Designing a minibinder against a YceI family protein

The most distinctive residue of this site is a loop phenylalanine, whose aromatic ring offers a binder a broad nonpolar face. It belongs to a YceI family protein from Ilumatobacter, which is paired here with a 63-residue minibinder. All structures and all effects on binding below are calculated, and none is measured.

Target sequence: MTTTQLPAGTTQLPAGIWQLDTGATTVNVSVKMLGVFTVPATLAVTSGTIEIDANHEVTRVDVTVAAASYSSKNAKRNKHVVSRDFLDTDNHAAISFRAEHVSSNDATHTAAGVVTIKGQSSPVDVAIAGVDVTGDTGSFTATATVDRKAIGVGKLPAFVVGQNLQLKVAAIARRIS

Starting binder: MKIDKEFLEELLKLYLKYKKSGKLKNEKDLRDFFAGFNDAYPNDKGDDDEEVYKEFEKLIKKQ

Computed backbone of the complex, before any changes:
């Protein structure tokens, strides 16, 4: 059961089907390198759906990200990431996340779901914060840590490329029904 | 020399750290280390990677 505390003067999160605004939603991924560098990149969301039932509880989260959309400041890294040795985007075009509920503890919300990258699925807990709803538009931040060994991504040693990928999503969603 | 001073200083600092910890035992380790540093440093354009590696290699052989 999920109850969202909203700012004064806002409606409780409305039941219905909400879709991510893919043009306004950003996905940032980062990894630590050589123990000291934080290497940032972005990914593009291709679709996202959040279903909220009559009890104002989330019952479905489905998000799809274009694997080939990986973008960083380093063109060589961009090419490597889409190649067979990393994401193999020619054979695995989509990265997806699915969850069937969001649990709440005070102002903290968690979507315990499954991320699928390169055809490999792994459980992941997504922390959701900063929920703000005005009319049929909502915004929130989602964060997660993904273990790259669990999904078989990357071959460089752990002291060179950190094992944990840090994900941060700044989301805008709109209620369509 | 085309190599930025700050780039080289940071590269050598990290080299000494990982050499001391036993992570850099052979040419392959050194190449993996350099590839990671070159990938992580904020500059995806510039000097020829092989020229930079050879200059770095000369400097560490004096150690």
């Amino acid at each position: 059961m999920t109850t969202t505390q909203l700012p004064a003067g806002t409606t409780q999160l409305p039941a219905g089907i909400w879709q991510l605004d893919t043009g306004a939603t950003t996905v940032n991924v980062s990894v630590k390198m050589l123990g000291v560098f934080t290497v940032p990149a972005t990914l593009a969301v291709t679709s996202g759906t959040i279903e909220i039932d009559a009890n104002h509880e989330v019952t479905r989260v489905d998000v799809t990200v274009a694997a080939a959309s990986y973008s960083s400041k380093n063109a060589k890294r961009n090419k490597h990431v889409v190649s067979r040795d990393f994401l193999d985007t020619d054979n695995h075009a989509a990265i997806s996340f699915r969850a069937e509920h969001v649990s709440s503890n005070d102002a903290t919300h968690t979507a315990a779901g499954v991320v699928t990258i390169k055809g490999q699925s792994s459980p992941v807990d997504v922390a959701i914060a900063g929920v703000d709803v005005t009319g049929d538009t909502g915004s929130f931040t989602a964060t997660a840590t993904v273990d790259r060994k669990a999904i078989g991504v990357g071959k460089l040693p752990a002291f060179v490329v950190g094992q944990n990928l840090q994900l941060k999503v700044a989301a805008i969603a709109r209620r369509i029904s | 020399m085309k190599i930025d001073k700050e780039f080289l200083e940071e590269l050598l600092k990290l080299y000494l750290k990982y050499k001391k910890s036993g992570k850099l035992k052979n040419e392959k380790d050194l190449r993996d280390f350099f590839a990671g540093f070159n990938d992580a440093y904020p500059n995806d354009k510039g000097d020829d990677d092989e020229e930079v590696y050879k200059e770095f290699e000369k400097l560490i052989k004096k150690q």

On the target, that phenylalanine, Phe159, shares a loop with Leu156, Pro157, Val160 and Val161. Met33, Leu34, Val36 and Phe37 form a second nonpolar patch, and Asn74, Lys76 and Arg77 supply polar groups. Both chains have a Phe37. Mutations always refer to the binder, and each mutant is compared with the reference, the best design so far, which at first is the starting binder.

1. With L14Y, G36Q, D44T and D49W together, predicted affinity falls sharply. The mutant cannot be placed reliably on the target. In the reference, binder Leu14 rests against the target's Leu34, Val36 and Phe37, binder Gly36 grazes Met33, Leu34 and Val160, and binder Asp49 forms a salt bridge with Lys76. Binder Asp44 has no lasting contact. Crowding at 14 or 36 and loss of the charge pair are all plausible causes, and this mutant cannot separate them.

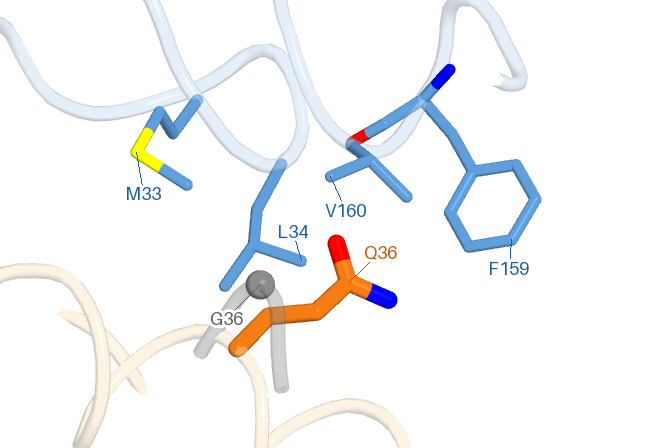
G36Q beside target Met33, Leu34, Phe159 and Val160, with the old side chain in gray, the new in orange and target residues in blue. These views use one predicted model apiece and draw its polar contacts as dashes; the discussion ignores those that don't recur across predictions.

2. K23F is computed to be unfavorable. The binder's loop residue 23 lies against target Phe159 as either lysine or phenylalanine. Elsewhere, binder Tyr18 gains a hydrogen bond to the Phe159 backbone, while binder Leu14 loses touch with target Phe37. These shifts give no clear explanation, but placing one ring beside another is evidently no guarantee of improvement.

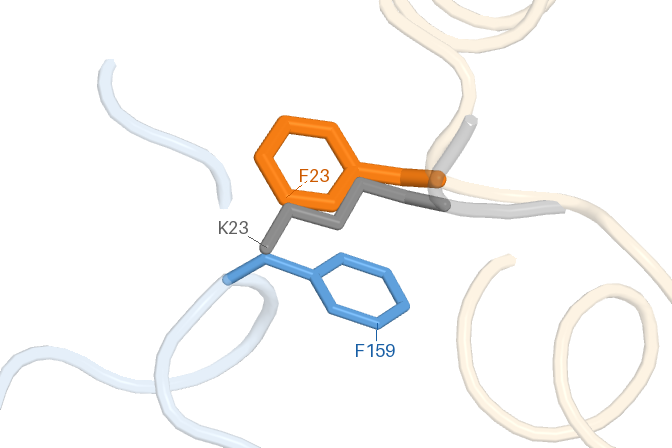
K23F beside target Phe159.

3. E9D, K23N and A35W together leave predicted affinity about unchanged. Binder position 9 stays off the interface, and Asn23 keeps the lysine's contact with target Phe159. Binder Ala35 has no steady partner, whereas Trp35 reaches the target's Met33, Leu156, Val160 and Val161. A neutral total can hide opposing effects, so it says little about each mutation. The reference stays the same.

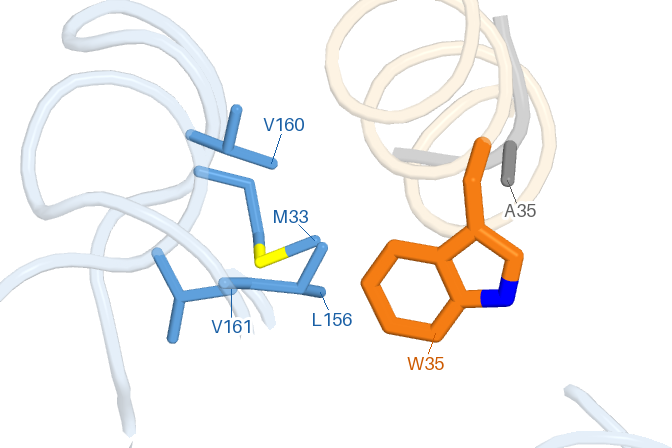
A35W with target Met33, Leu156, Val160 and Val161.

4. G36M makes predicted affinity much lower. No dependable bound arrangement emerges. Gly36, in the binder's second helix, sits just within reach of target Met33, Leu34 and Val160. Glycine has no side chain, which probably lets the helix approach closely, and methionine may simply not fit. The glutamine in mutant 1 could meet the same obstacle.

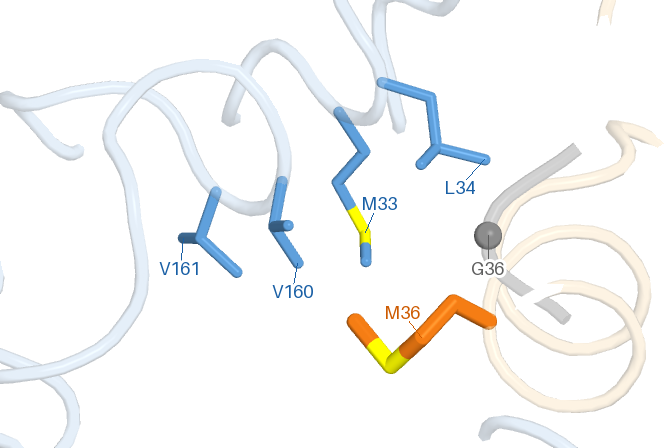
G36M with target Met33, Leu34, Val160 and Val161.

5. F37W is expected to hurt binding. Tryptophan touches the same target residues as the binder's phenylalanine, Leu34 and Phe37, but its surroundings rearrange. Binder Asn38 and Tyr41 gain backbone hydrogen bonds to target Asn74, and binder Asp39 bonds to His80 while losing its backbone bond to Arg77. Binder Leu14 also leaves target Phe37. The larger ring seems to shift the fit, and the added hydrogen bonds do not compensate.

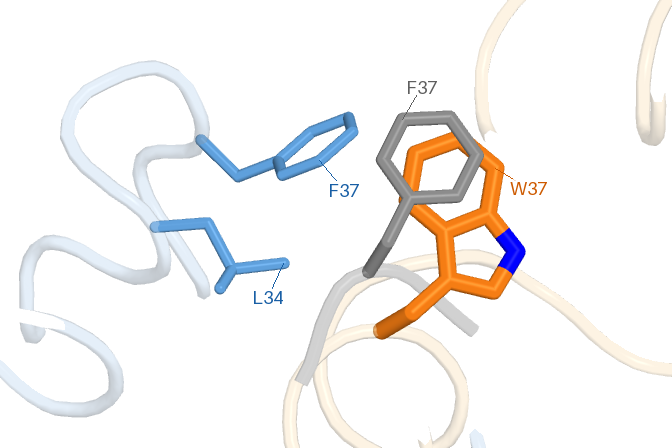
F37W beside target Leu34 and Phe37.

6. Predicted affinity decreases with L14M. Leu14, in the binder's first helix, covers target Leu34, Val36 and Phe37, and methionine retains only Val36 and Phe37. Both side chains are nonpolar, so the likely difference is shape: branched leucine fills the space beside Leu34 better than a flexible, unbranched chain.

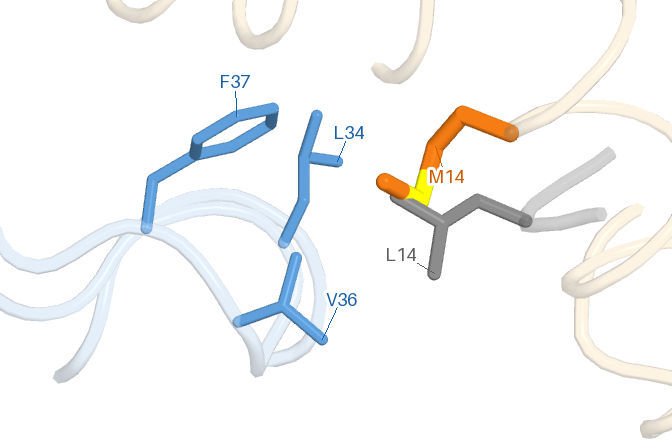
L14M with target Leu34, Val36 and Phe37.

7. With A35W alone, predicted affinity rises. Where alanine makes no lasting contact, the indole ring spans target Met33, Leu156, Val160 and Val161, probably burying nonpolar surface on both patches at once. Binder Tyr18 also gains a hydrogen bond to the Phe159 backbone, while binder Asp32 loses contact with Leu156. The same tryptophan brings no net gain in mutant 3, so its companions there may offset it. This mutant becomes the reference.

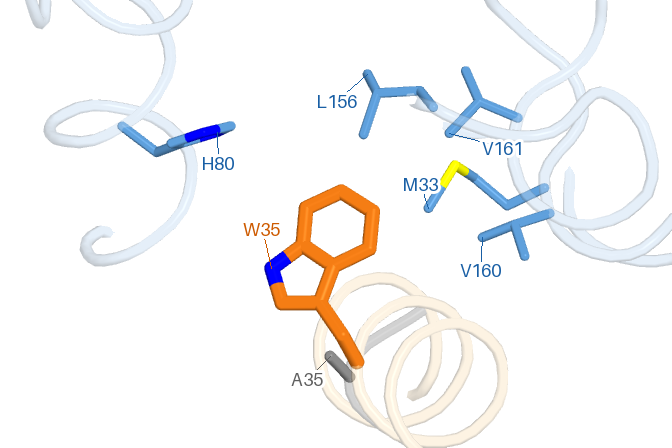
A35W with target Met33, His80, Leu156, Val160 and Val161.

8. F37I is computed to be strongly unfavorable. The binder's phenylalanine lies against target Leu34 and Phe37, but isoleucine only brushes Leu34. Binder Phe7, Glu10 and Leu11 now meet target Phe37, while binder Trp35 loses Met33 and Val160, and binder Tyr18 loses its bond to Phe159. The smaller side chain apparently lets the binder settle differently. Taken with F37W, this suggests a space sized for phenylalanine.

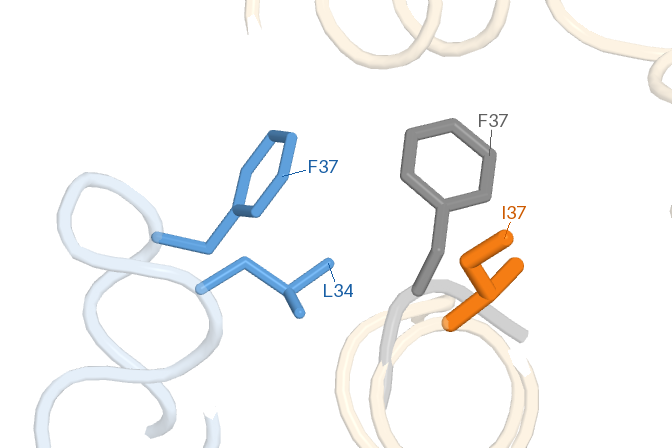
F37I beside target Leu34 and Phe37.

9. Combining K23Q, D29F and A40G, the next mutant has far lower predicted affinity. Its position on the target is too uncertain for contacts to be read. In the reference, binder Lys23 leans on target Phe159, binder Asp29 skims the same residue, and binder Ala40 nestles against target Met33 and Phe37. Glycine removes that methyl group and tends to weaken helices, while phenylalanine at 29 adds bulk. Either might matter, but no mutation is isolated.

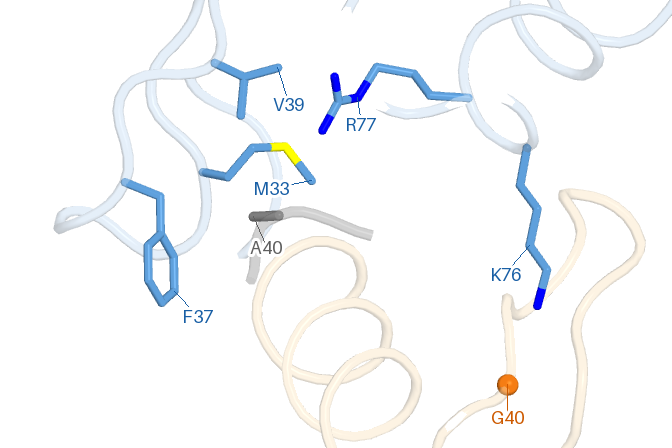
A40G with target Met33, Phe37, Val39, Lys76 and Arg77, the mutant being laid onto the reference's pose.

10. E9D, Y18H, K23N and D32Y are together expected to help. Binder Tyr32 reaches target Leu156 as well as Pro157, where the aspartate reaches only Pro157, and a ring plausibly suits this nonpolar loop better than a charge. Binder His18 keeps the tyrosine's contacts with Leu34 and Phe159 and its hydrogen bond to the Leu34 backbone, but drops the bond to Phe159. Binder Asn23 still touches Phe159, Asp9 remains off the interface, and binder Tyr41 loses target Phe37. The credit belongs to the set, and all four mutations enter the reference.

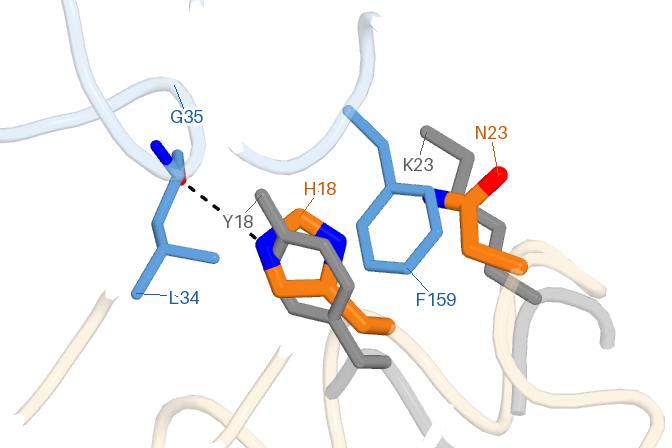
Y18H and K23N with target Leu34, Gly35 and Phe159.

11. Predicted affinity falls steeply with K17W, H18E, L24K and P42F. The prediction settles on no trustworthy complex. In the reference, binder His18 and Leu24 both lie against target Phe159, and His18 also engages Leu34. Charges at these positions would be costly to bury. Binder Lys17 and Pro42 only graze target Val36 and Phe37, respectively, and large rings may crowd them. The blame cannot be divided.

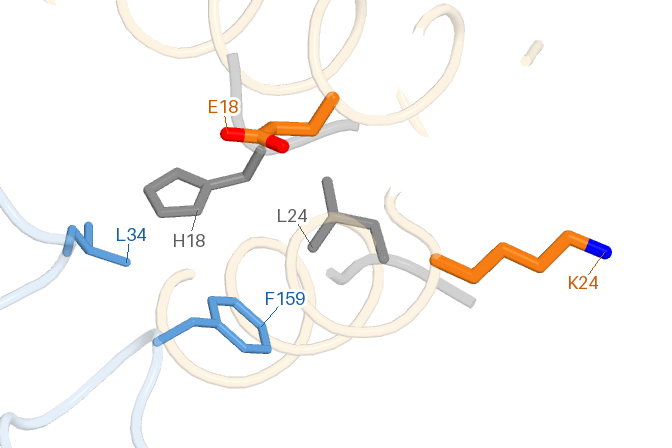
H18E and L24K with target Leu34 and Phe159, the mutant being laid onto the reference's pose.

12. With L24I, F34V and G46Q, predicted affinity increases. Binder Ile24 preserves the nonpolar contact with target Phe159, and binder position 34 has no steady partner before or after. Gln46, in a binder loop, adds a hydrogen bond to target Asn74 that glycine does not make. Binder Tyr41 regains target Phe37 as Leu14 loses it. The pairing of two amides is a reasonable source of the gain, though it is not tested alone. All three mutations are carried forward.

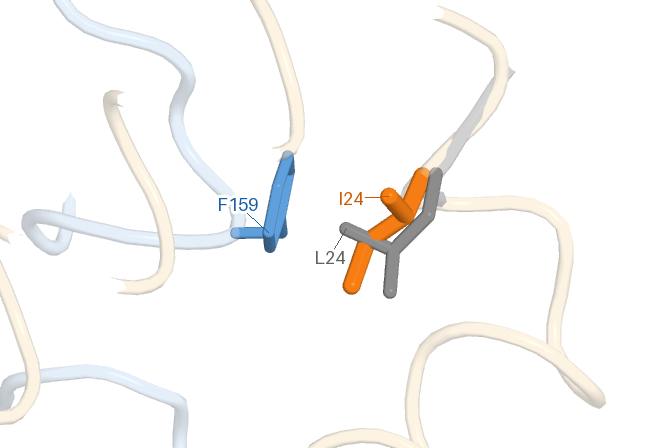
L24I beside target Phe159.

13. E55Q has essentially no effect on predicted affinity. Position 55, in the binder's third helix, makes no lasting target contact as either residue, so removing its charge presumably costs no interaction. The reference is kept.

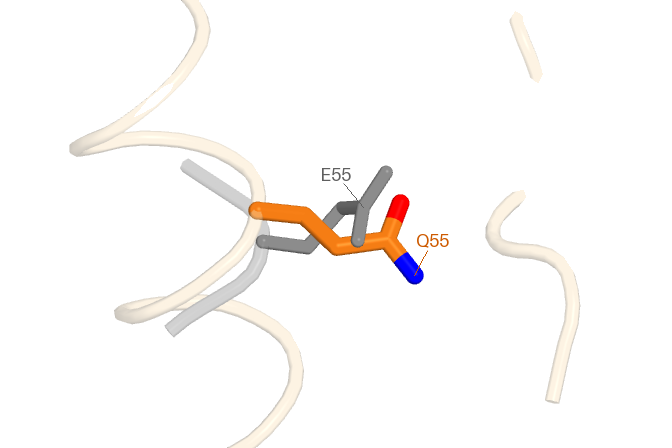
E55Q, with no target residue near enough to draw.

14. E51D is computed to be roughly neutral. This mutation in the binder's third helix keeps the charge and shortens the side chain. Neither version engages the target, and the mutation is not retained.

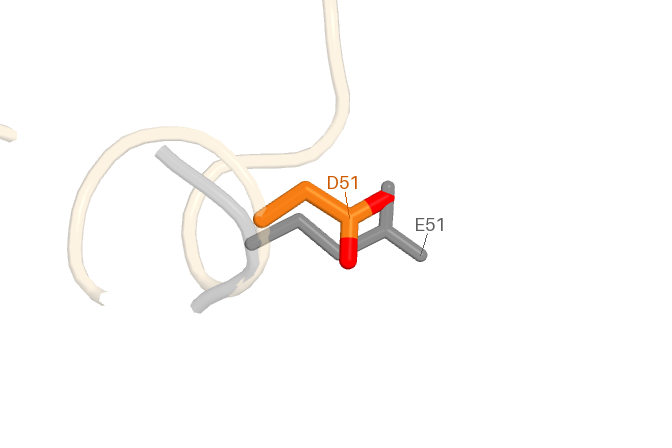
E51D, with no target residue close enough to show.

15. Predicted affinity holds about level with N38V. Although position 38 lies between the binder's interface residues Phe37 and Asp39, neither asparagine nor valine makes steady contact with the target. Neighbors in a helix point about 100 degrees apart, so their roles can differ greatly. The reference is unchanged.

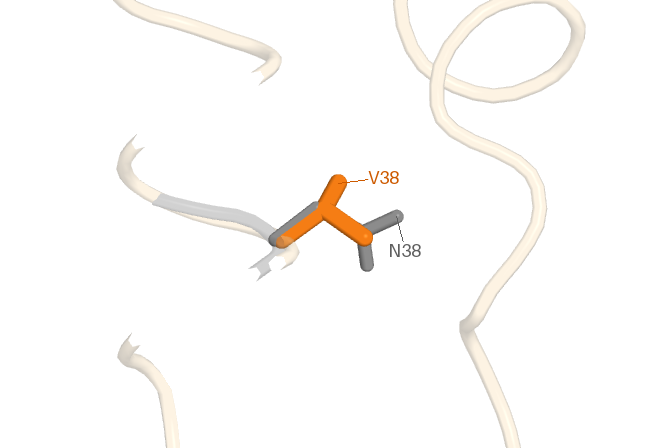
N38V, with no target residue within drawing range.

16. L14S, D39T and D48E are jointly computed to be unfavorable. Binder Leu14 covers target Leu34 and Val36, whereas serine hardly reaches Leu34. Binder Thr39 keeps the contact with Met33 and the backbone hydrogen bonds to Asn74 and Arg77, and it lies against Arg77, but it cannot form the aspartate's salt bridge. Binder Glu48 comes just within reach of Lys76, binder Asp47 gains a backbone bond to that lysine, and Gln46 settles against Asn74. The lost nonpolar cover and charge pair probably outweigh these additions.

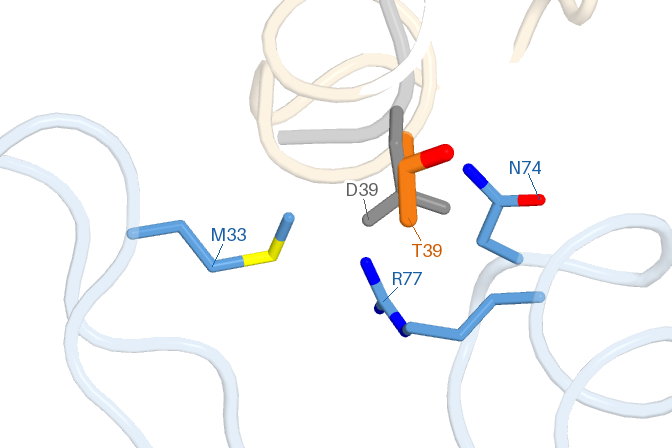
D39T with target Met33, Asn74 and Arg77.

17. For H18L, A40S and Y41F together, predicted affinity is lower. Binder Leu18 still touches target Phe159 but loses Leu34, including the hydrogen bond that a leucine side chain cannot donate. Binder Ser40 keeps target Phe37 and loses Met33. Binder Phe41 stays on target Phe37 and gains backbone bonds to Asn74 and Arg77, while binder Pro42 and Asn43 reach Lys73. Binder Phe33 leaves Phe159, and Asp39 gives up Met33 and Asn74 while moving against Arg77. The binder seems to trade its hold on the nonpolar patches for less useful polar contacts.

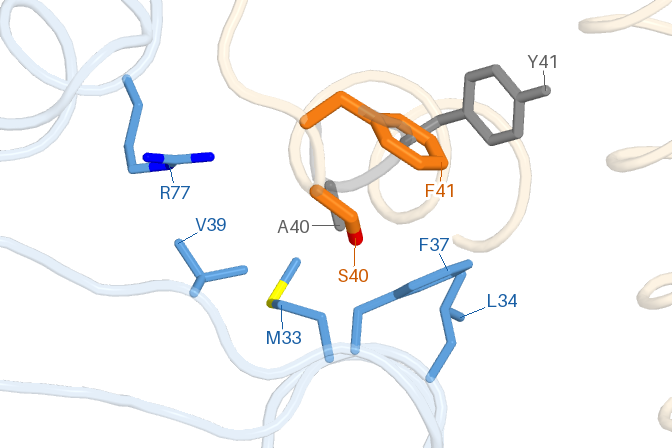
A40S and Y41F with target Met33, Leu34, Phe37, Val39 and Arg77.

The best design overall is mutant 12, which carries E9D, Y18H, K23N, L24I, D32Y, F34V, A35W and G46Q. Its predicted affinity is far higher than the starting binder's, and its interface is modelled with confidence.

Final binder: MKIDKEFLDELLKLYLKHKKSGNIKNEKDLRYFVWGFNDAYPNDKQDDDEEVYKEFEKLIKKQ

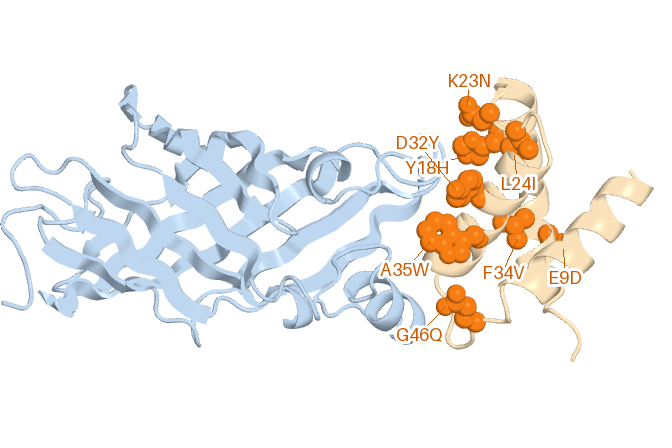
The whole final complex, with the target in pale blue, the binder in pale orange and side chains that differ from the start as orange spheres.

The predictions favor a binder that covers both nonpolar patches with closely fitted side chains. Single mutations give the firmest guidance: tryptophan at binder position 35 to span target Met33, Val160 and Val161, phenylalanine at 37 against target Leu34 and Phe37, branched leucine at 14, and glycine at 36.

Combined mutations suggest, less firmly, a hydrogen-bonding ring at binder position 18 for the Leu34 backbone, a nonpolar residue at 24 against Phe159, tyrosine at 32 over Leu156 and Pro157, and alanine at 40. On the polar side, the favored design pairs binder Asp39 with Arg77, Asp49 with Lys76 and Gln46 with Asn74. The predictions argue against bulk at 36, resizing 37, phenylalanine at 23 and, tentatively, charges at 18 and 24, while the changes tried at 38, 51 and 55 make little difference.